# Sequence edits to a minibinder against a response regulator receiver protein

The target is a response regulator receiver protein from the Parcubacteria group.

Target sequence: MRIVIVEDEIALVKVLGEKFKREGFDVSVATNGEDAVRVIRSQEPDLVLLDLILPKKDGFAVLSELAGKKATIPVVVLSNLGQAEDERKAKELGAVDYLVKTQHPINEVVEKVRGHLMSRSK

Starting binder sequence: NSIKEKIREKIEMLKHKRKRLKNIKPVLIKFIKRDEKYFKRKYPGDEKKAKEKLAEFVEEVIDFYKISKKQLKEAEREIRELERKLAQ

Predicted structure:
Amino acid sequence: MRIVIVEDEIALVKVLGEKFKREGFDVSVATNGEDAVRVIRSQEPDLVLLDLILPKKDGFAVLSELAGKKATIPVVVLSNLGQAEDERKAKELGAVDYLVKTQHPINEVVEKVRGHLMSRSK
Amino acid sequence: NSIKEKIREKIEMLKHKRKRLKNIKPVLIKFIKRDEKYFKRKYPGDEKKAKEKLAEFVEEVIDFYKISKKQLKEAEREIRELERKLAQ
């Protein structure tokens, strides 16, 4: 199974990426919104972990492009934006979950992402 | 000139990476503190288990920190090599 992590913070990418690799997943990383769209299209991942605040193309635009592609790829948002309006907008655009970085520890994020992958594999 | 401009762009990308890698330790410590709260919630009333799971995560973070220090050295080396190419 393949995960694309869209995040520009090196520490978070490293910790999440290595934890998923240890679980046997292939991990690809994009650090800005333009690269995210290219990587997702070329890799066709089983899940995207998406930050909304990104250089070059914001994460809402990335999410909107993914929604328009008929893709059934689950997108889990992991963002510092904690407003209920941001969460509603992300879910309207097709995100399957919305995690606020300051509210969700690393191991909890990993568990939630695994849950979405396991439910999709069927 | 196009070649030199691509080299300058790569140097700027590497300098950004270097800056983030130099500052990685306090971010990793922040992750540990948040996961301490998580393990306490997950194992209520079992402080030994919560501390054991946190210690396992701390060891993982130490491994990640060692990898990040390797990446920092590599980025610094690449910057120096590319800067030499620009000077030619």

All structures and binding effects described here are computed, not measured.

Trial 1. The edit is F to A at position 39, in the binder's first helix. The starting design has no reliably modelled position on the target, so the partners of F39 are unknown. Predicted binding goes down against the running best, which remains the starting design. The variant cannot be placed reliably either, so contacts do not explain the drop.

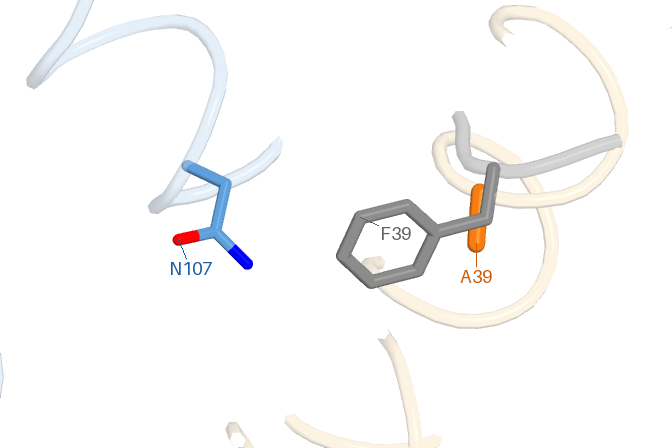
F to A at binder position 39 with target N107, showing the old side chain in gray, the new one in orange and the target residue in blue. The close-ups each come from a single predicted structure, whose polar contacts are dashed; a bond that most other predictions lack is treated as absent in the text.

Trial 2. The edit is Y to A at position 38, also in the first helix, where the partners of the tyrosine are likewise uncertain. The change is predicted to reduce affinity and is not kept. Alanine removes an aromatic ring and a hydroxyl, but without a dependable complex the loss cannot be traced to an interaction.

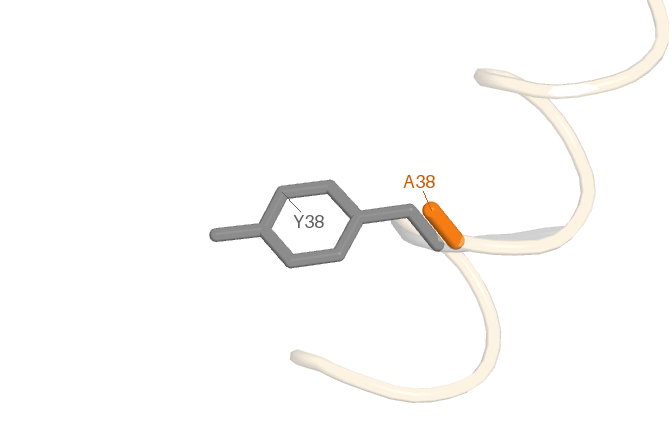
Y to A at binder position 38, with the old binder superimposed on the new pose and no target residue near enough to draw.

Trial 3. The edit is F to T at position 57, in the second helix, again with no assignable contacts. The variant's predicted affinity comes out behind the running best, and the edit is dropped. A large hydrophobic side chain becomes small and polar, but the binding mode stays unresolved and offers no explanation.

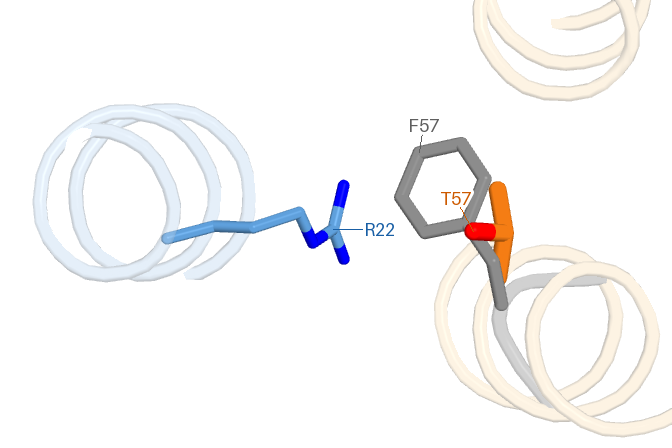
F to T at binder position 57 with target R22, the old binder superimposed on the new pose.

Trial 4. The edits are I to T at position 24, in the first helix, and I to V at position 67, in the second. Neither isoleucine has known partners. Computed binding falls, and the starting design remains the running best. Both edits trim hydrophobic bulk, but the complex is still uncertain and their effects cannot be separated.

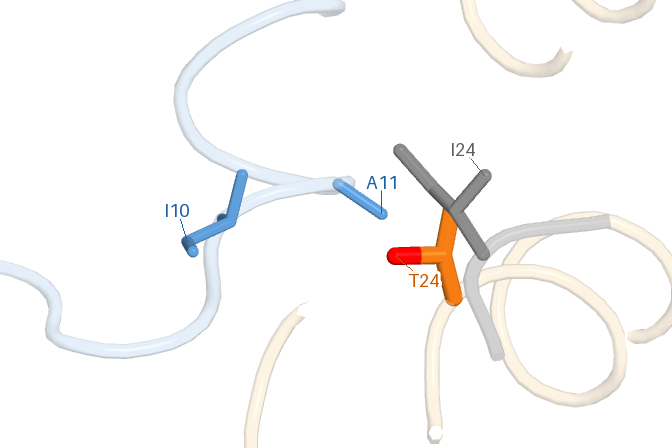
I to T at binder position 24, with target I10 and A11.

Trial 5. The edit is R to Q at position 20, in the first helix, where the contacts of the arginine are undefined. The change is predicted to enhance affinity greatly, and the variant becomes the running best. The binder now takes a well-defined position, with Q20 hydrogen bonding to the backbone of target D8 and I10 and resting against I10. A neutral amide can both donate and accept hydrogen bonds, which probably suits this spot where a target loop runs into a helix.

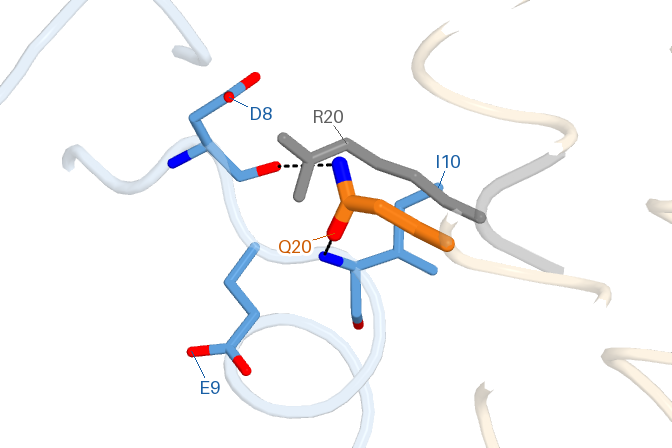
R to Q at binder position 20, with target D8, E9 and I10.

Trial 6. The edits are K to Y at position 17, in the first helix, and F to V at position 64, in the second. Binder K17 lies against target I10, and binder F64 against target K14 and V15. Predicted affinity comes out far ahead, and both edits are carried forward. Y17 keeps the I10 contact, while V64 meets target E18 as well as K14 and V15. Elsewhere, binder Q71 gains a hydrogen bond to target K14, and binder D63 comes near the like-charged target E18. Binder L21 loosens from target I10, and binder E60 loses its salt bridge to target R22. The ring may cover I10 better, or the smaller valine may let the second helix settle, but neither edit is tested alone.

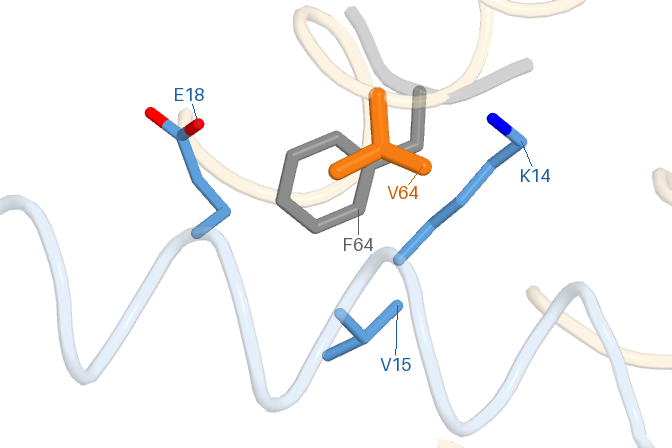
F to V at binder position 64, with target K14, V15 and E18.

Trial 7. The edit is L to F at position 21, where the first-helix leucine only grazes target I10 and K14. Predicted binding drops sharply against the running best, so leucine stays. F21 packs against target I10, and binder D63 moves away from target E18. Both changes look helpful, so the contacts do not explain the loss, though the ring may be too bulky for this position.

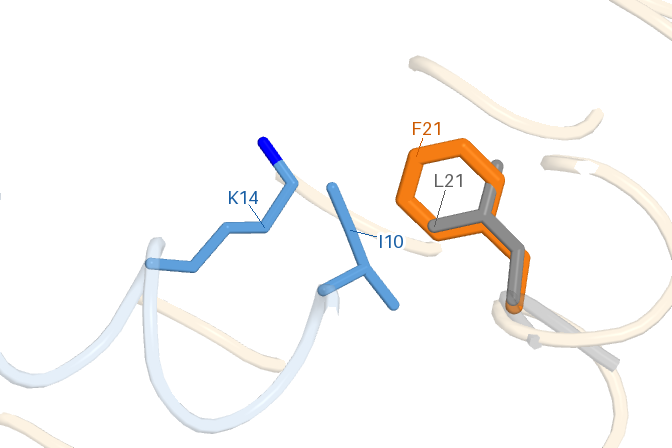
L to F at binder position 21, with target I10 and K14.

Trial 8. The edit is E to Y at position 60, in the second helix. The glutamate forms a salt bridge with target K19 and leans on target R22. The change is modelled as affinity-reducing and is not kept. Y60 hydrogen bonds to the backbone of target V15 and K19 and lies across V15, E18, K19 and R22, while binder R34 gains contact with target T102. However, binder F57 loses target K19, and binder V64 loses target E18. The broader contact probably fails to repay the lost salt bridge and the disturbed packing nearby.

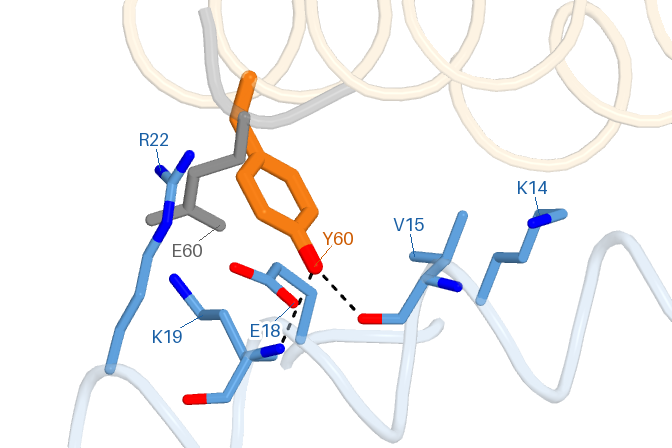
E to Y at binder position 60, with target K14, V15, E18, K19 and R22.

Trial 9. The edit is Q to N at position 20, where the glutamine bonds to the backbone of target D8 and I10. Computed affinity comes out behind the running best, and glutamine is retained. N20 still touches I10 but loses the hydrogen bonds. Asparagine carries the same amide on a chain one carbon shorter, which suggests that reach matters here.

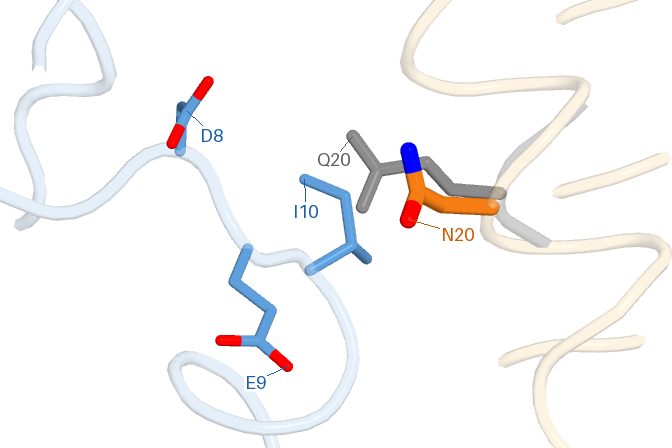
Q to N at binder position 20, with target D8, E9 and I10.

Trial 10. The edits are Y to V at position 17 and Y to N at position 38. Binder Y17 covers target I10, while binder Y38 lies over target P105, N107 and E108 and hydrogen bonds to E111. Predicted binding is far lower, and neither edit is kept. The variant no longer has a trustworthy placement. Removing rings from widely separated parts of the first helix plausibly loosens both ends of the interface, but the share of each edit is unknown.

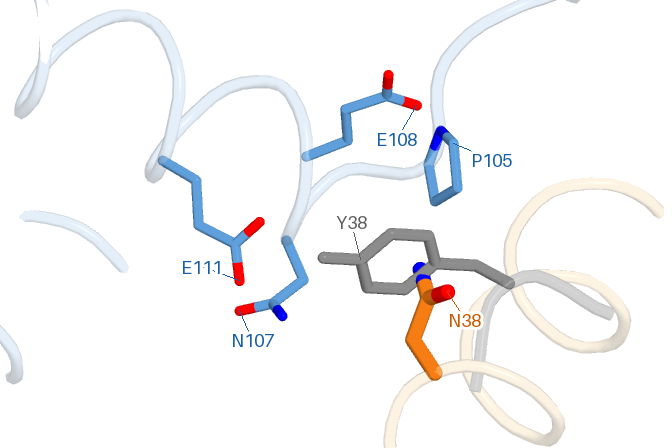
Y to N at binder position 38, with target P105, N107, E108 and E111.

Trial 11. The edit is V to E at position 64, where the valine contacts target K14, V15 and E18. The change is predicted to be roughly affinity-neutral, and the running best keeps valine. E64 forms a salt bridge with target K14, but gives up V15 and sits near the negative charge of E18. Elsewhere, binder I24 and R34 gain contact with target K14 and T102 respectively, and binder D63 is no longer close to E18. The gains and costs appear to cancel.

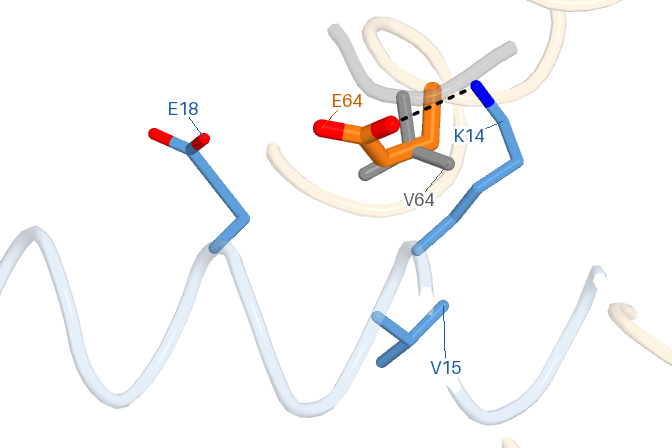
V to E at binder position 64, with target K14, V15 and E18.

Trial 12. The edit is Q to F at position 20, replacing the amide that bonds to the target backbone at D8 and I10. Modelled affinity comes out far behind the running best, and the edit is discarded. F20 rests on I10, but its ring cannot make those hydrogen bonds. Hydrophobic contact alone seems a poor substitute, and the ring may also shield polar backbone groups from water.

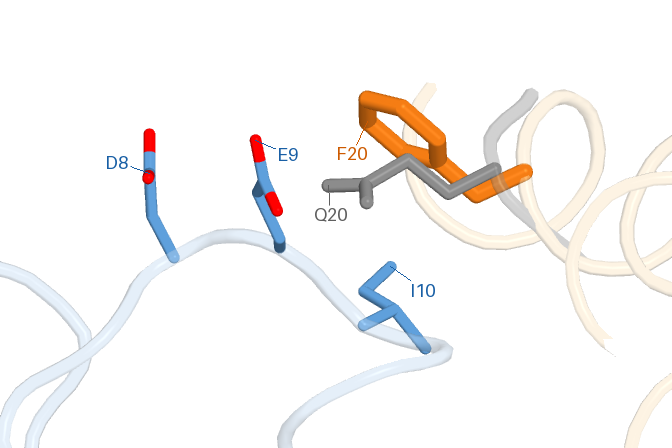
Q to F at binder position 20, with target D8, E9 and I10.

Trial 13. The edit is Y to Q at position 38. The tyrosine spans target P105, N107 and E108 and hydrogen bonds to E111. Predicted binding goes down, so tyrosine stays. Q38 reaches only P105, and binder D35 loses its packing against target N107. The flexible amide apparently cannot replace a broad ring that also holds a hydroxyl within reach of E111.

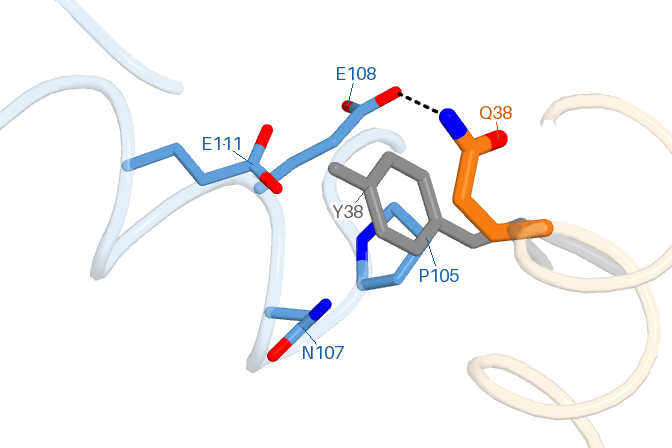
Y to Q at binder position 38, with target P105, N107, E108 and E111.

Trial 14. The edit is Q to R at position 20, restoring the starting residue where glutamine engages the backbone of target D8 and I10. The change is predicted to reduce affinity greatly and is not adopted. R20 keeps the bond to D8 and still touches I10, but loses the bond to the I10 backbone. It forms no salt bridge with target D8 or E9. Taken with the asparagine and phenylalanine variants, this suggests that the site favors both the length and the amide of glutamine.

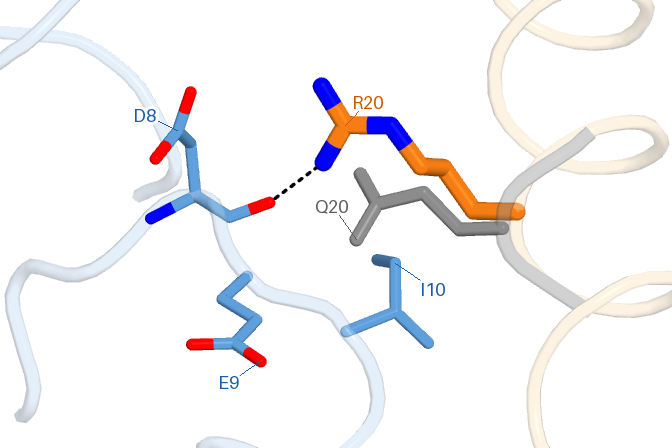
Q to R at binder position 20, with target D8, E9 and I10.

Trial 15. The edits are V to A at position 27 and F to L at position 39, both in the first helix. Binder V27 sits against target A11, and binder F39 against target N107. Predicted affinity comes out about even, and the running best is unchanged. The smaller residues only brush their former partners, while binder Y38 adds packing against target E111. These positions appear to tolerate modest trimming, although opposing effects cannot be excluded.

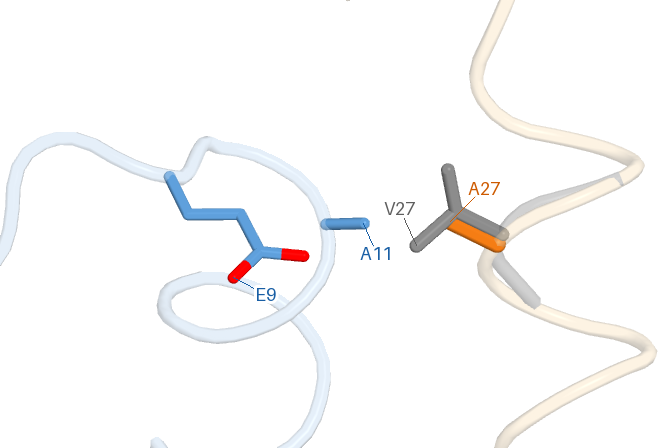
V to A at binder position 27, with target E9 and A11.

Trial 16. The edits are I to L at position 24 and R to D at position 34, both in the first helix. Binder I24 contacts target A11, and binder R34 skims target K101, T102, H104 and P105. Computed binding falls steeply, and both edits are dropped. The complex can no longer be modelled with confidence. Altered branching beside A11 or the charge reversal at position 34 could be responsible, but the trial does not distinguish them.

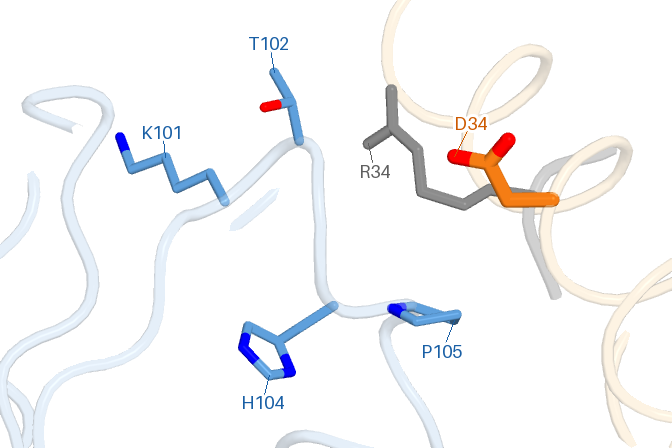
R to D at binder position 34 with target K101, T102, H104 and P105, the variant superimposed on the earlier design's pose.

Trial 17. The edits are V to E at position 27 and D to N at position 35, both in the first helix. Binder V27 touches target A11. Binder D35 nestles against target P105, I106 and N107, hydrogen bonding to the backbone of I106 and N107 and to the N107 side chain. The pair is predicted to be strongly affinity-reducing and is not kept. No dependable binding mode remains. Aspartate is well suited to the exposed backbone NH groups at the start of a helix, and asparagine may serve less well there. Glutamate may also be costly beside the nonpolar A11, and neither effect is isolated.

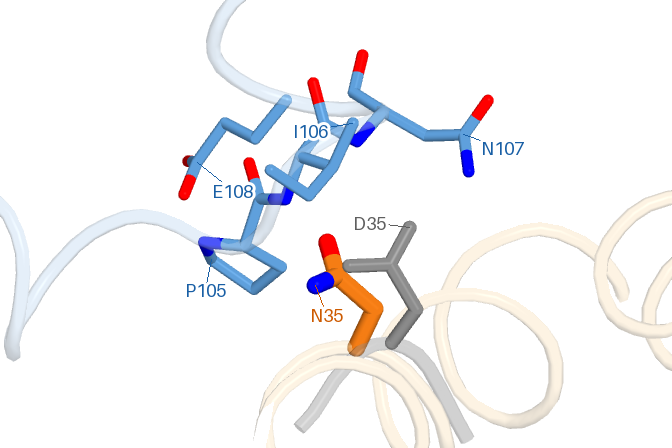
D to N at binder position 35 with target P105, I106, N107 and E108, the variant superimposed on the earlier design's pose.

Trial 18. The edit is Q to D at position 71, in the second helix, where the glutamine hydrogen bonds to target K14. Predicted affinity comes out ahead, and the variant becomes the running best. D71 forms a salt bridge with the same lysine. Replacing a neutral partner with an oppositely charged one probably accounts for the gain.

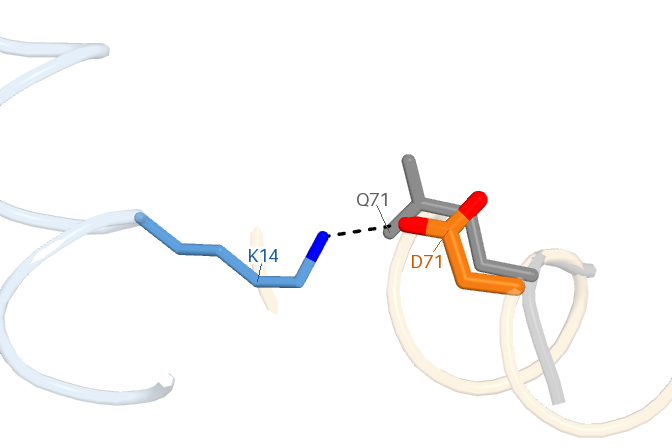
Q to D at binder position 71, with target K14.

The best design overall is that of trial 18, with predicted binding far stronger than that of the start. It carries K to Y at position 17, R to Q at position 20, F to V at position 64 and Q to D at position 71.

Final binder sequence: NSIKEKIREKIEMLKHYRKQLKNIKPVLIKFIKRDEKYFKRKYPGDEKKAKEKLAEFVEEVIDVYKISKKDLKEAEREIRELERKLAQ

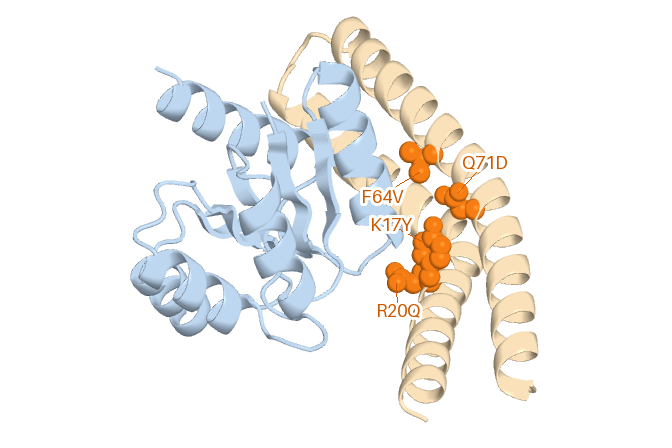
The whole final complex, with the target in pale blue, the binder in pale orange and the side chains that differ from the start as orange spheres.

On the binder's first helix, the predictions favor polar side chains that fit the target's backbone. The clearest case is glutamine at position 20, which bonds to target D8 and I10 and outperforms asparagine, phenylalanine and arginine. Aspartate at position 35 plays a similar part at target I106 and N107, although it is altered only in a paired edit. Tyrosine at position 38 is favored for covering target P105, N107 and E108 while bonding to E111.

Hydrophobic side chains fill out the modelled interface. Binder Y17 covers target I10, binder I24 and V27 meet target A11, and binder F39 meets target N107. Binder F31, which is never varied, joins F57 against target V15 and I106. At position 64, valine and glutamate are predicted to serve about equally. Along the second helix, the predictions favor acidic partners for the target's lysines, with binder E60 at target K19 and binder D71 at target K14. Binder E9, K42 and D63 form further, untested salt bridges with target K56, E111 and R22 respectively.

The predictions disfavor phenylalanine at position 21, tyrosine at position 60, and loss of the ring at position 38. Alanine at 39 and threonine at 57 also fare worse in the starting design, and the paired edits tried at 17 and 38, at 24 and 34, and at 27 and 35 are best avoided. Overall, the models favor side chains of matching reach and charge over those that merely touch more of the target.